The starting design is a 117-residue nanobody set against a largely helical face of Immunity protein 35 from Thermomonosporaceae. The structures and binding effects described here may be plausible, but all are computed rather than measured.

Target sequence: MPDRRSGRHTGRAWDAPRETDTRRAQVWALAQVLKAHGYGVEVAESEPLLVVAVSSGSPVQVRCDYRQDCGGEPWFFLTGGGPLAAADGDHLQDAVVAVKGALARRG

Starting nanobody: EVQLVESGGGLVQPGRSLTLSCAASGFPVILLIMGWYRQAPGKQRELVAAINPFGTDYADSVKGRFTISRDNAKNSIYLQMNSLRPEDTALYYCAAKKFHRPERVYWGQGTQVTVSS

The two are predicted to dock like this:
């Protein structure tokens, strides 16, 4: 496969992030904040997805994807549901509140 | 806005060690692509080490001697510089860019490292 070096922009840590790395970083940041609030959280290895463990019922899944009606900016979404909060680092606490709300509704 | 404050520079003898710190504020460090640059007199600024959540990289001239690390709780990154040489003498800058807006680079003011007998 033709490409620079490894055939993909898998370059140095300083180089511009690949699209997937951007969404994965947002999910990882949300996971760290959720863990700090006492939640059990698992982050998918290669996808922009996390799962919040619950003591009973179905786990809550959150993904980071692009929101077309907001200029294509990244957002956190409830899997099978709607947008939770902007995934831009400035709205992490809003995302935590939204996840807490989703957990409360399932119960 | 992202603000970066470096510390830890100084005068050291060859073969000794020094740790540089960069405290970030205004944005979570976990969502930053960060690095250390250095600029010696009469030379171009060069990337020394970089870190993001997925990995680290180093300039060939410092591999095995320098280690970059991140502390999310302190919202900071560090550069551990071992086996220092006179050619490591430079003004060291912390730099950062946001994953979602990587075209904008934020810079610290720099901290001087001088390696000399």
């Amino acid at each position: 496969m033709p490409d620079r070096r490894s055939g993909r922009h898998t370059g140095r840590a300083w180089d511009a992030p690949r699209e997937t790395d951007t969404r994965r970083a947002q999910v990882w940041a949300l996971a760290q904040v959720l863990k700090a609030h006492g939640y059990g959280v698992e982050v998918a290895e290669s996808e922009p997805l996390l799962v919040v463990a619950v003591s009973s019922g179905s786990p809550v899944q959150v993904r980071c994807d692009y929101r077309q009606d907001c200029g294509g900016e990244p957002w956190f979404f409830l899997t099978g549901g709607g947008p939770l909060a902007a995934a831009d680092g400035d709205h992490l606490q809003d995302a935590v509140v939204a996840v807490k709300g989703a957990l409360a509704r399932r119960g | 806005e992202v603000q970066l404050v470096e510390s830890g520079g100084g005068l050291v003898q060859p073969g000794r060690s020094l740790t540089l710190s960069c405290a970030a504020s205004g944005f979570p460090v976990i969502l930053l692509i960060m690095g250390w640059y250095r600029q010696a007199p009469g030379k171009q600024r060069e990337l020394v080490a970089a870190i993001n959540p997925f990995g680290t990289d180093y300039a060939d001239s410092v591999k095995g001697r320098f280690t970059i690390s991140r502390d999310n709780a302190k919202n900071s990154i560090y550069l551990q510089m071992n086996s220092l040489r006179p050619e490591d003498t430079a003004l060291y800058y912390c730099a950062a860019k946001k994953f979602h807006r990587p075209e904008r680079v934020y810079w610290g003011q720099g901290t001087q490292v001088t390696v000399s007998s």

Residues are numbered sequentially along each chain, not by an antibody scheme. The target's Trp14 lies among binder residues Ile33, Tyr37, Leu47, Ala50, Ala95, Lys97 and Val105, with Tyr37 and Lys97 adding hydrogen bonds. Next door, Asn52 and Asp57 of the binder's CDR2 hydrogen-bond to the backbone of target Ala13. The binder's Ile30, Leu31, Pro53, Phe54 and Phe99 cover a target helix from Asp21 to Ala29. Further along, binder Phe27 and His100 meet the target loop carrying Asp88 and Gly89, and binder Arg101 forms a salt bridge with target Glu73.

## Variant 1: Ile30Trp/Arg101His

If Ile30Trp/Arg101His is tested, it should come out behind the starting design. Ile30 in CDR1 rests on target Trp28 and Ala29, while Arg101 in CDR3 pairs with target Glu73. The variant cannot be placed reliably. Tryptophan may crowd the helix, and a shorter, mostly neutral histidine is a poor partner for glutamate, but the effects cannot be separated.

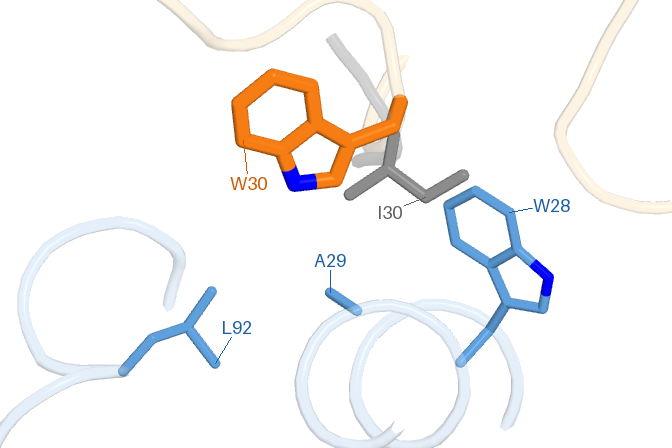
Ile30Trp, with the old side chain gray, the new one orange, and target Trp28, Ala29 and Leu92 blue. Here and below, any dashes link polar atoms that lie close in one sampled model; a bond that most other predictions lack is treated as absent in the text.

## Variant 2: Leu31Asp

Per the model, Leu31Asp probably impairs recognition of the target severely. Leu31 in CDR1 lies against target Ala25, Gln26 and Ala29, and with aspartate no dependable binding mode emerges. A likely reason is that the alanine methyl groups offer a carboxylate nothing in return for the water it must shed.

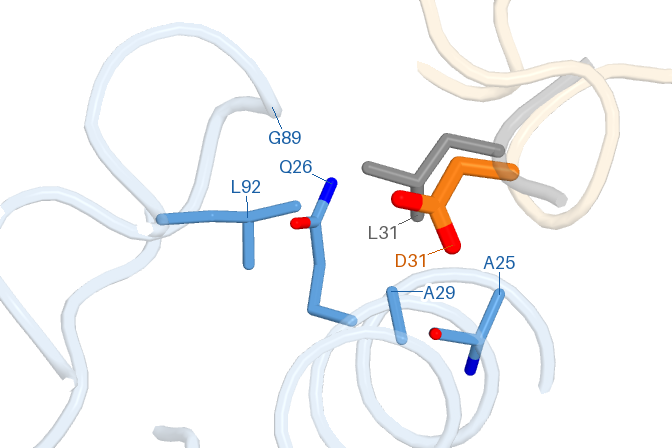
Leu31Asp, overlaid on the earlier pose, with target Ala25, Gln26 and Ala29.

## Variant 3: Met34Trp

Seemingly, the Met34Trp variant's predicted affinity is about the same as the starting design's. Either side chain at this CDR1 position only grazes target Trp14. Binder Pro28 picks up contacts with target Gly89 and Leu92, to no evident benefit, and the substitution is not kept.

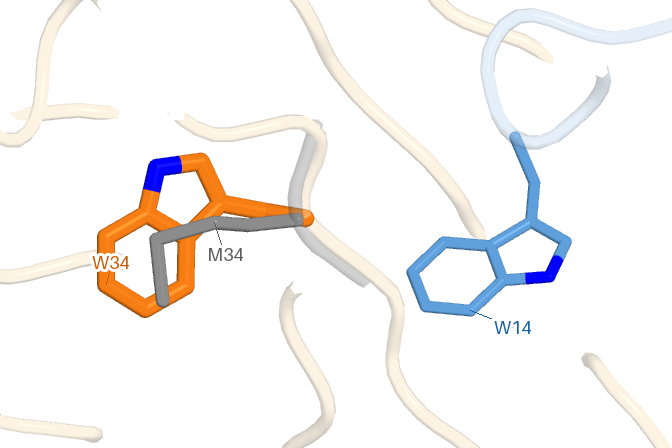
Met34Trp beside target Trp14.

## Variant 4: Gly55Ala

If Gly55Ala is tested, it should come out level with the starting design. The added methyl group in CDR2 turns a glancing touch on target Ala13 into packing. However, binder Asp57 loses its hold on Ala13, hydrogen bond included, and binder His100 leaves target Asp88. Gain and losses may cancel, and glycine stays.

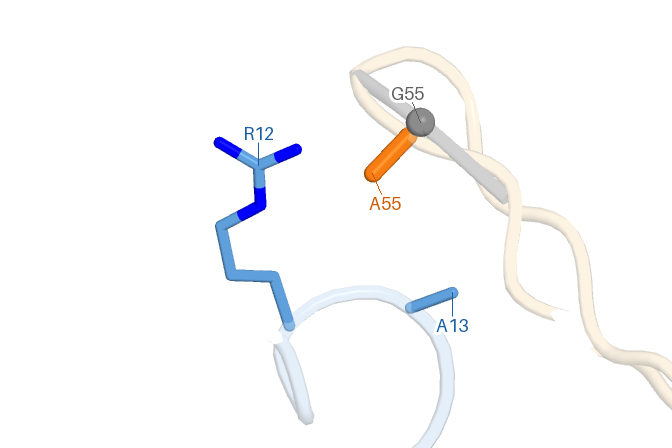
Gly55Ala with target Arg12 and Ala13.

## Variant 5: Pro53Met/His100Lys

Per the model, Pro53Met/His100Lys probably weakens recognition. In CDR2, methionine keeps proline's contact with target Trp28 and adds Ala25. In CDR3, lysine trades histidine's packing against target Asp88 for a salt bridge with Glu73. Both look reasonable, so the contacts do not explain the setback, and neither substitution can be blamed alone.

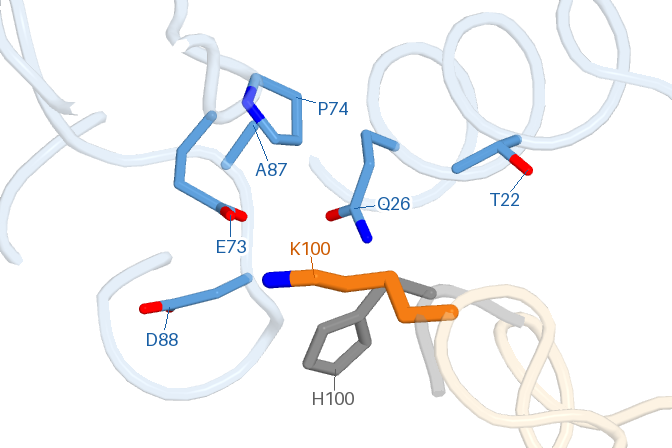
His100Lys with target Glu73, Pro74 and Asp88.

## Variant 6: Gly35Tyr

The Gly35Tyr variant's computed affinity appears lower than the starting design's. Gly35, at the end of CDR1, just brushes target Trp14, and with tyrosine the binder's placement becomes uncertain. Glycine's lack of a side chain may leave room that the target's indole ring needs.

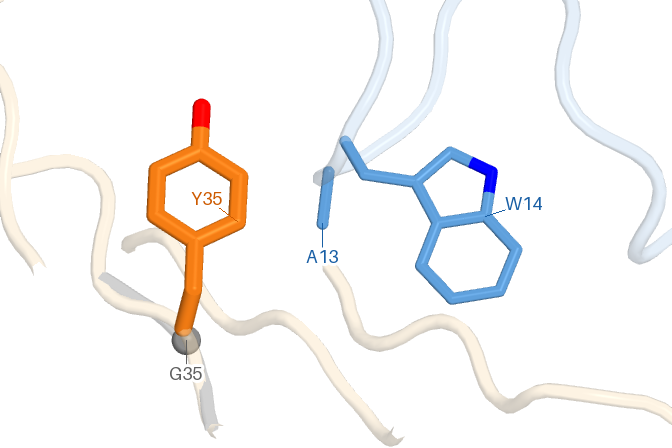
Gly35Tyr beside target Ala13 and Trp14.

## Variant 7: Pro53Val

If Pro53Val is tested, it should come out ahead of the starting design. Proline touches only target Trp28, whereas valine also reaches Ala25. Binder Ile30 moves from target Trp28 to Gln32, binder Pro28 meets target Gly89, and binder His100 leaves target Asp88.

A compact, branched side chain may suit this nonpolar patch. Methionine reaches the same residues in variant 5, though its companion substitution clouds the comparison. Pro53Val is carried forward in the best design so far.

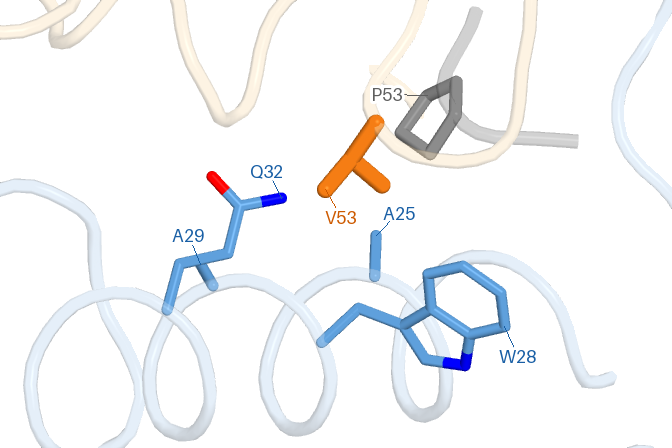
Pro53Val with target Ala25, Trp28, Ala29 and Gln32.

## Variant 8: Leu31Phe

Per the model, Leu31Phe probably leaves recognition far poorer than in the best design so far. The ring keeps leucine's contacts with target Gln26 and Ala29 but exchanges Ala25 for Leu92. Binder Phe99 also loses target Asp21, while binder Pro102 gains target Ala16. Hydrophobicity alone seems insufficient here, since a broad, flat ring may not seat against the helix as leucine does.

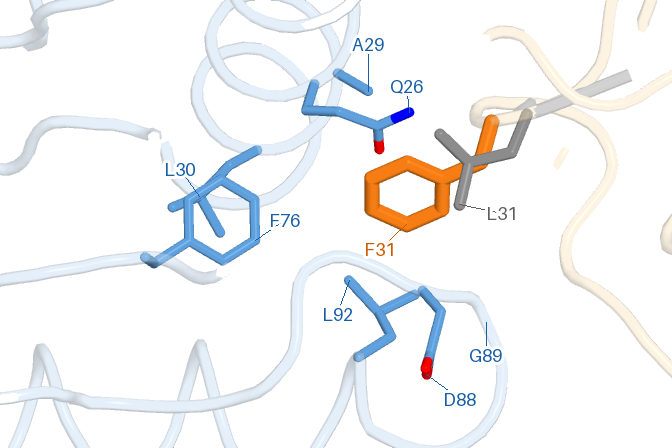
Leu31Phe with target Gln26, Ala29 and Leu92.

## Variant 9: Leu31Tyr/Val105Ala

Seemingly, the modelled affinity of Leu31Tyr/Val105Ala is far below that of the best design so far. Leu31 normally sits on the target helix and Val105, in CDR3, on target Trp14, but the variant gives no trustworthy arrangement. Another aromatic at position 31 could repeat phenylalanine's misfit, and alanine could leave Trp14 less covered. Their shares are unknown.

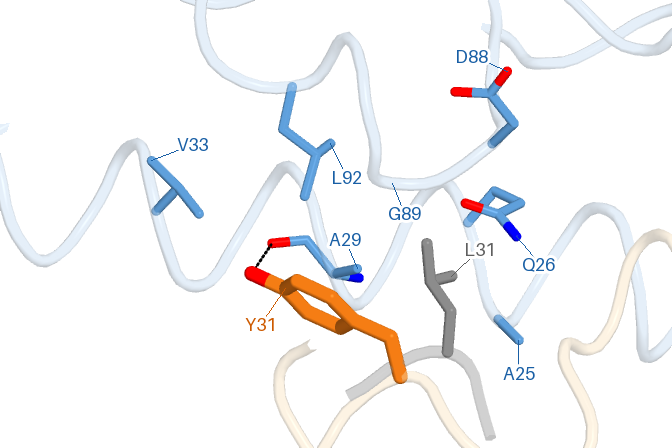
Leu31Tyr with target Ala25, Gln26, Ala29 and Leu92.

## Variant 10: Lys97Trp

If Lys97Trp is tested, it should fall far behind the best design so far. Lys97 in CDR3 both lies against target Trp14 and hydrogen-bonds to its backbone. Tryptophan keeps only the packing, and binder Ala95 and Val105 lose touch with Trp14. The bulky ring apparently disturbs the pocket as well as removing a polar anchor.

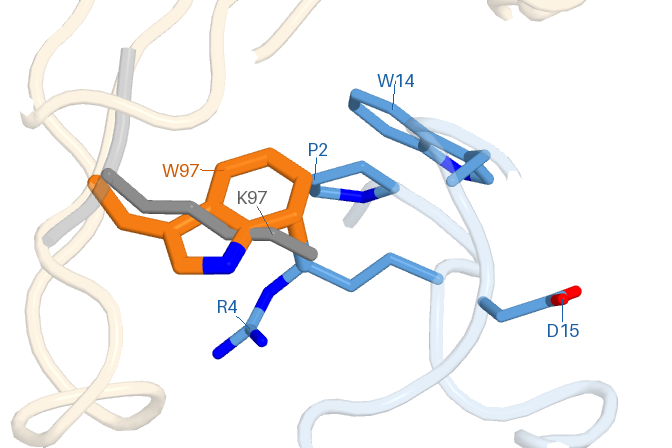
Lys97Trp with target Trp14 and Asp15.

## Variant 11: Phe99Ile

Per the model, Phe99Ile probably enhances recognition of the target. Phenylalanine at this CDR3 position spans target Pro17, Asp21, Thr22 and Ala25, of which isoleucine retains Pro17 and Ala25. Binder Ile33 and Pro102 let go of target Pro17. In exchange, binder Phe27 reaches target Asp88, binder Asn72 reaches target Gln32, and binder Arg101 regains its salt bridge with target Glu73.

The smaller side chain may let the surrounding interface settle more comfortably. Phe99Ile joins Pro53Val in the best design so far.

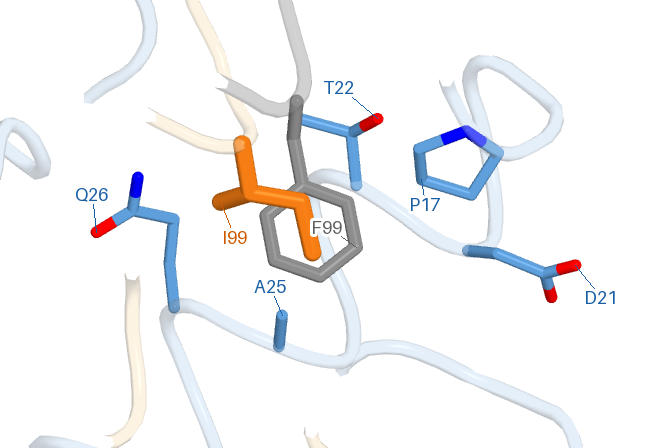
Phe99Ile with target Pro17, Asp21, Thr22 and Ala25.

## Variant 12: His100Tyr

The His100Tyr variant's predicted affinity seems much lower than that of the best design so far. There, His100 rests against target Asp88, and tyrosine keeps that contact while adding target Pro74. The larger ring may sit poorly beside an acidic loop, but the contacts themselves do not account for the drop.

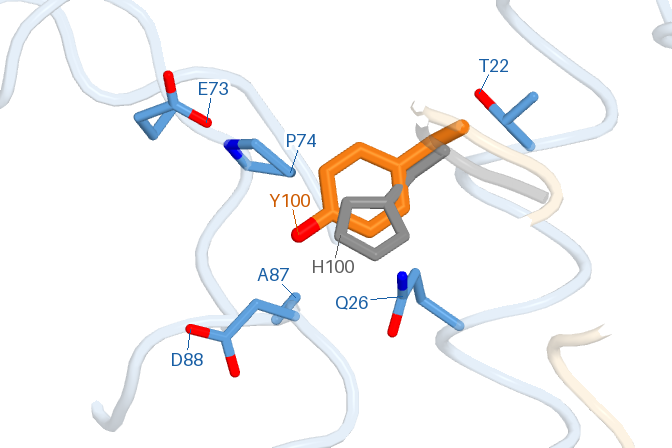
His100Tyr with target Glu73, Pro74 and Asp88.

## Variant 13: Ile99Trp

If Ile99Trp is tested, it should trail the best design so far by a wide margin. Tryptophan adds target Asp21 and Thr22 to isoleucine's contacts, and binder Ile33 and Pro102 return to target Pro17. Yet binder Leu31, Phe54 and Asn72 lose interactions with target Ala25, Asp21 and Gln32, respectively. Bulk at position 99 plausibly gains local contact at the expense of the fit along the helix.

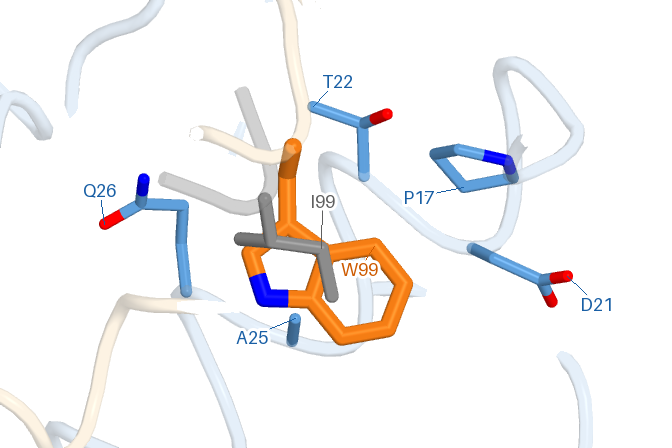
Ile99Trp with target Pro17, Asp21, Thr22 and Ala25.

## Variant 14: Thr56Val/Asp57Pro

Per the model, Thr56Val/Asp57Pro probably harms recognition greatly. In CDR2, Thr56 only skims target Ala13, but Asp57 lies against target Arg12 and Ala13 and hydrogen-bonds to the latter's backbone. Neither replacement keeps a stable contact. Binder Asn52 also loses its bond to Ala13, and binder Val53 and Phe54 give up helix contacts. New packing by binder Ile33 and Tyr58 does not compensate. Proline cannot make aspartate's hydrogen bond and may distort CDR2, although its effect is not isolated.

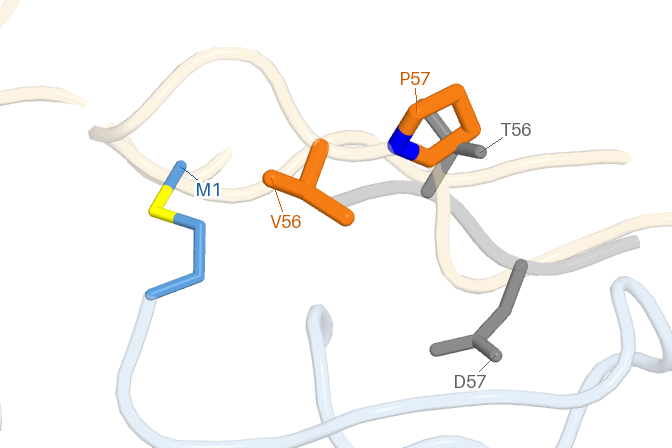
Thr56Val/Asp57Pro, with the old binder overlaid on the new pose and target Met1 drawn.

## Variant 15: Ile99Phe/His100Tyr

Seemingly, Ile99Phe/His100Tyr has a lower expected affinity than the best design so far. Phenylalanine recovers target Asp21 and Thr22, while tyrosine leaves target Asp88 and scarcely reaches Thr22. The contacts that binder Phe27, Asn72 and Arg101 gain in variant 11 disappear. This agrees with the single substitutions, which favor isoleucine at 99 and histidine at 100.

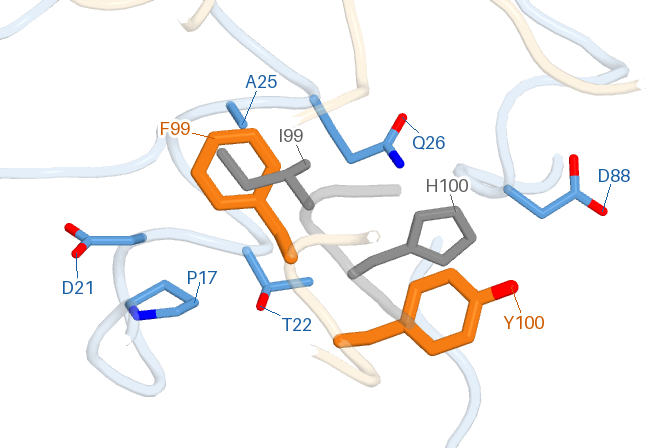
Ile99Phe/His100Tyr with target Pro17, Asp21, Thr22, Ala25 and Asp88.

## Variant 16: Ile33Met/Val53Pro

If Ile33Met/Val53Pro is tested, it should come out ahead of the best design so far. Ile33 in CDR1 touches only target Trp14, whereas the longer, flexible methionine extends along Trp14, Asp15 and Ala16. Position 53 returns to proline, keeping target Trp28 and releasing Ala25. Binder Phe54 swaps target Arg24 for Pro17, and binder Ile99 gains target Thr22.

Methionine's reach is a tempting explanation, but it is never tried alone, and proline may behave differently in this setting. Both substitutions are carried forward with Phe99Ile.

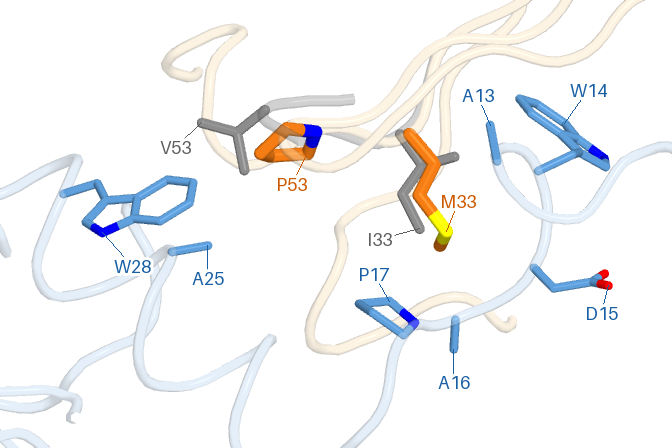
Ile33Met/Val53Pro with target Trp14, Asp15, Ala16, Ala25 and Trp28.

## Variant 17: Met33Trp

Per the model, Met33Trp probably impairs recognition sharply. Of methionine's partners, tryptophan keeps only target Ala16, and the binder shifts on the target. Binder Phe54 comes away from target Pro17, Asp21 and Trp28, while binder Asp57 finds target Thr10 and binder Lys97 pairs with target Asp15. The rigid indole is presumably too large for a space that isoleucine and methionine can both occupy.

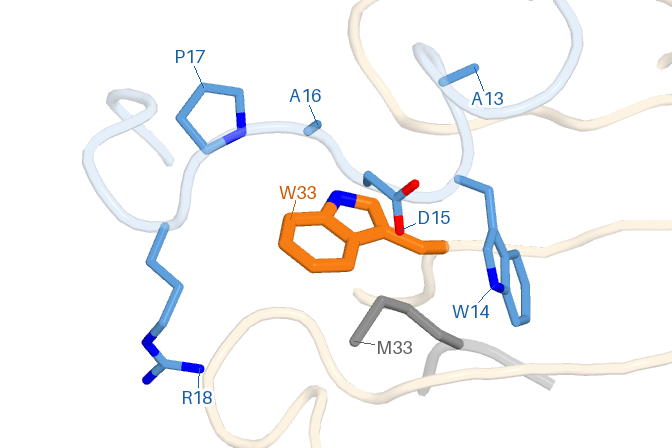
Met33Trp with target Trp14, Asp15, Ala16 and Pro17.

## Variant 18: Gly35Ser

The Gly35Ser variant's computed affinity appears far lower than that of the best design so far. Like glycine, serine makes only marginal contact with target Trp14, but binder Asp57 loses its hydrogen bond to the backbone of target Ala13. That only partly explains so large a drop. Perhaps even a small side chain is unwelcome here.

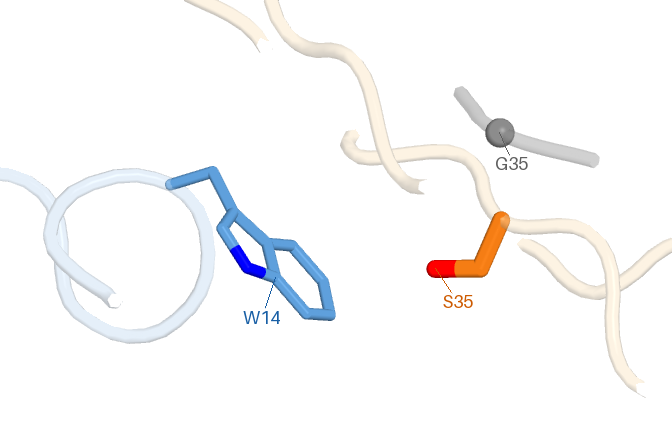
Gly35Ser beside target Trp14.

## Variant 19: Gly35Pro

If Gly35Pro is tested, it should come out far behind the best design so far. Proline presses against target Trp14 more than glycine does, but binder Tyr37 loses its packing there. Binder Met33 and Phe54 lose target Asp15 and Pro17, respectively, although binder Pro53 gains target Ala25. Tyrosine, serine and proline all fare worse than glycine, which suggests that the site needs its small size or its backbone freedom.

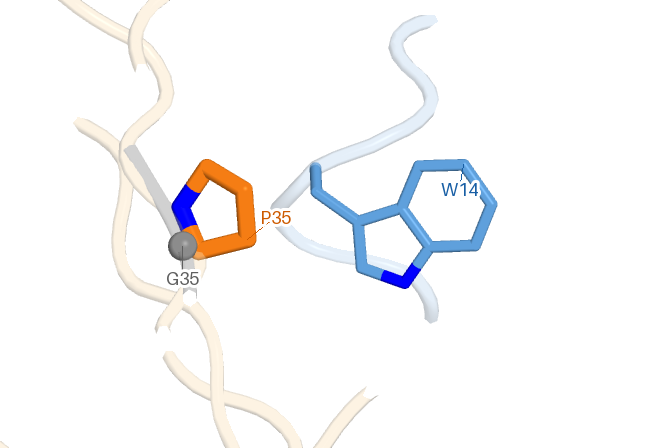
Gly35Pro beside target Trp14.

## The resulting design

The best design overall is variant 16, which is predicted to bind far better than the starting design. Because position 53 returns to proline, its net substitutions are Ile33Met/Phe99Ile.

Final nanobody: EVQLVESGGGLVQPGRSLTLSCAASGFPVILLMMGWYRQAPGKQRELVAAINPFGTDYADSVKGRFTISRDNAKNSIYLQMNSLRPEDTALYYCAAKKIHRPERVYWGQGTQVTVSS

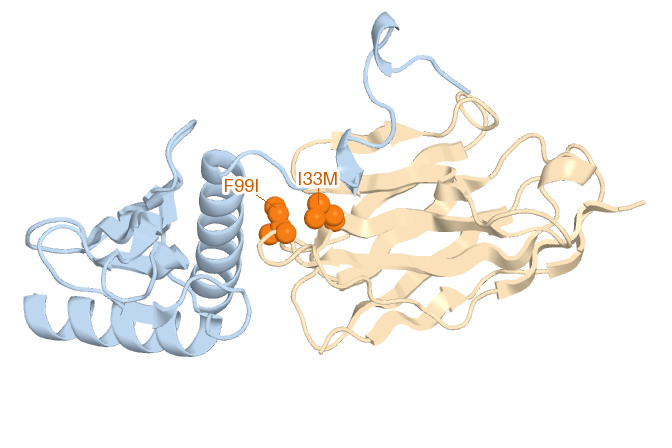
The whole final complex, with the target pale blue, the binder pale orange, and the side chains from Ile33Met/Phe99Ile as orange spheres.

The predictions favor a binder that encloses target Trp14 without crowding it. Binder Tyr37, Leu47, Ala50, Ala95 and Val105 line that pocket, Lys97 bonds to the target backbone, and position 35 is best left as glycine. A flexible methionine suits position 33, where tryptophan does not. Beside the pocket, the short polar side chains of binder Asn52 and Asp57 hold the backbone around target Ala13.

Along the target helix, the favored side chains are nonpolar and closely sized: leucine at binder position 31, isoleucine at 99 and a compact proline or valine at 53, supported by Ile30 and Phe54. At the acidic edge, the best design pairs binder Lys98 with target Asp90, binder His100 with target Asp88, and binder Arg101 with target Glu73.

The predictions argue against aspartate or an aromatic ring at binder position 31, tryptophan at 33, 97 or 99, tyrosine at 100, and changes that strip CDR2 of its hydrogen bonds to the target. On this surface, a larger side chain that gains contacts of its own often costs its neighbors theirs, so each substitution is best judged across the whole interface.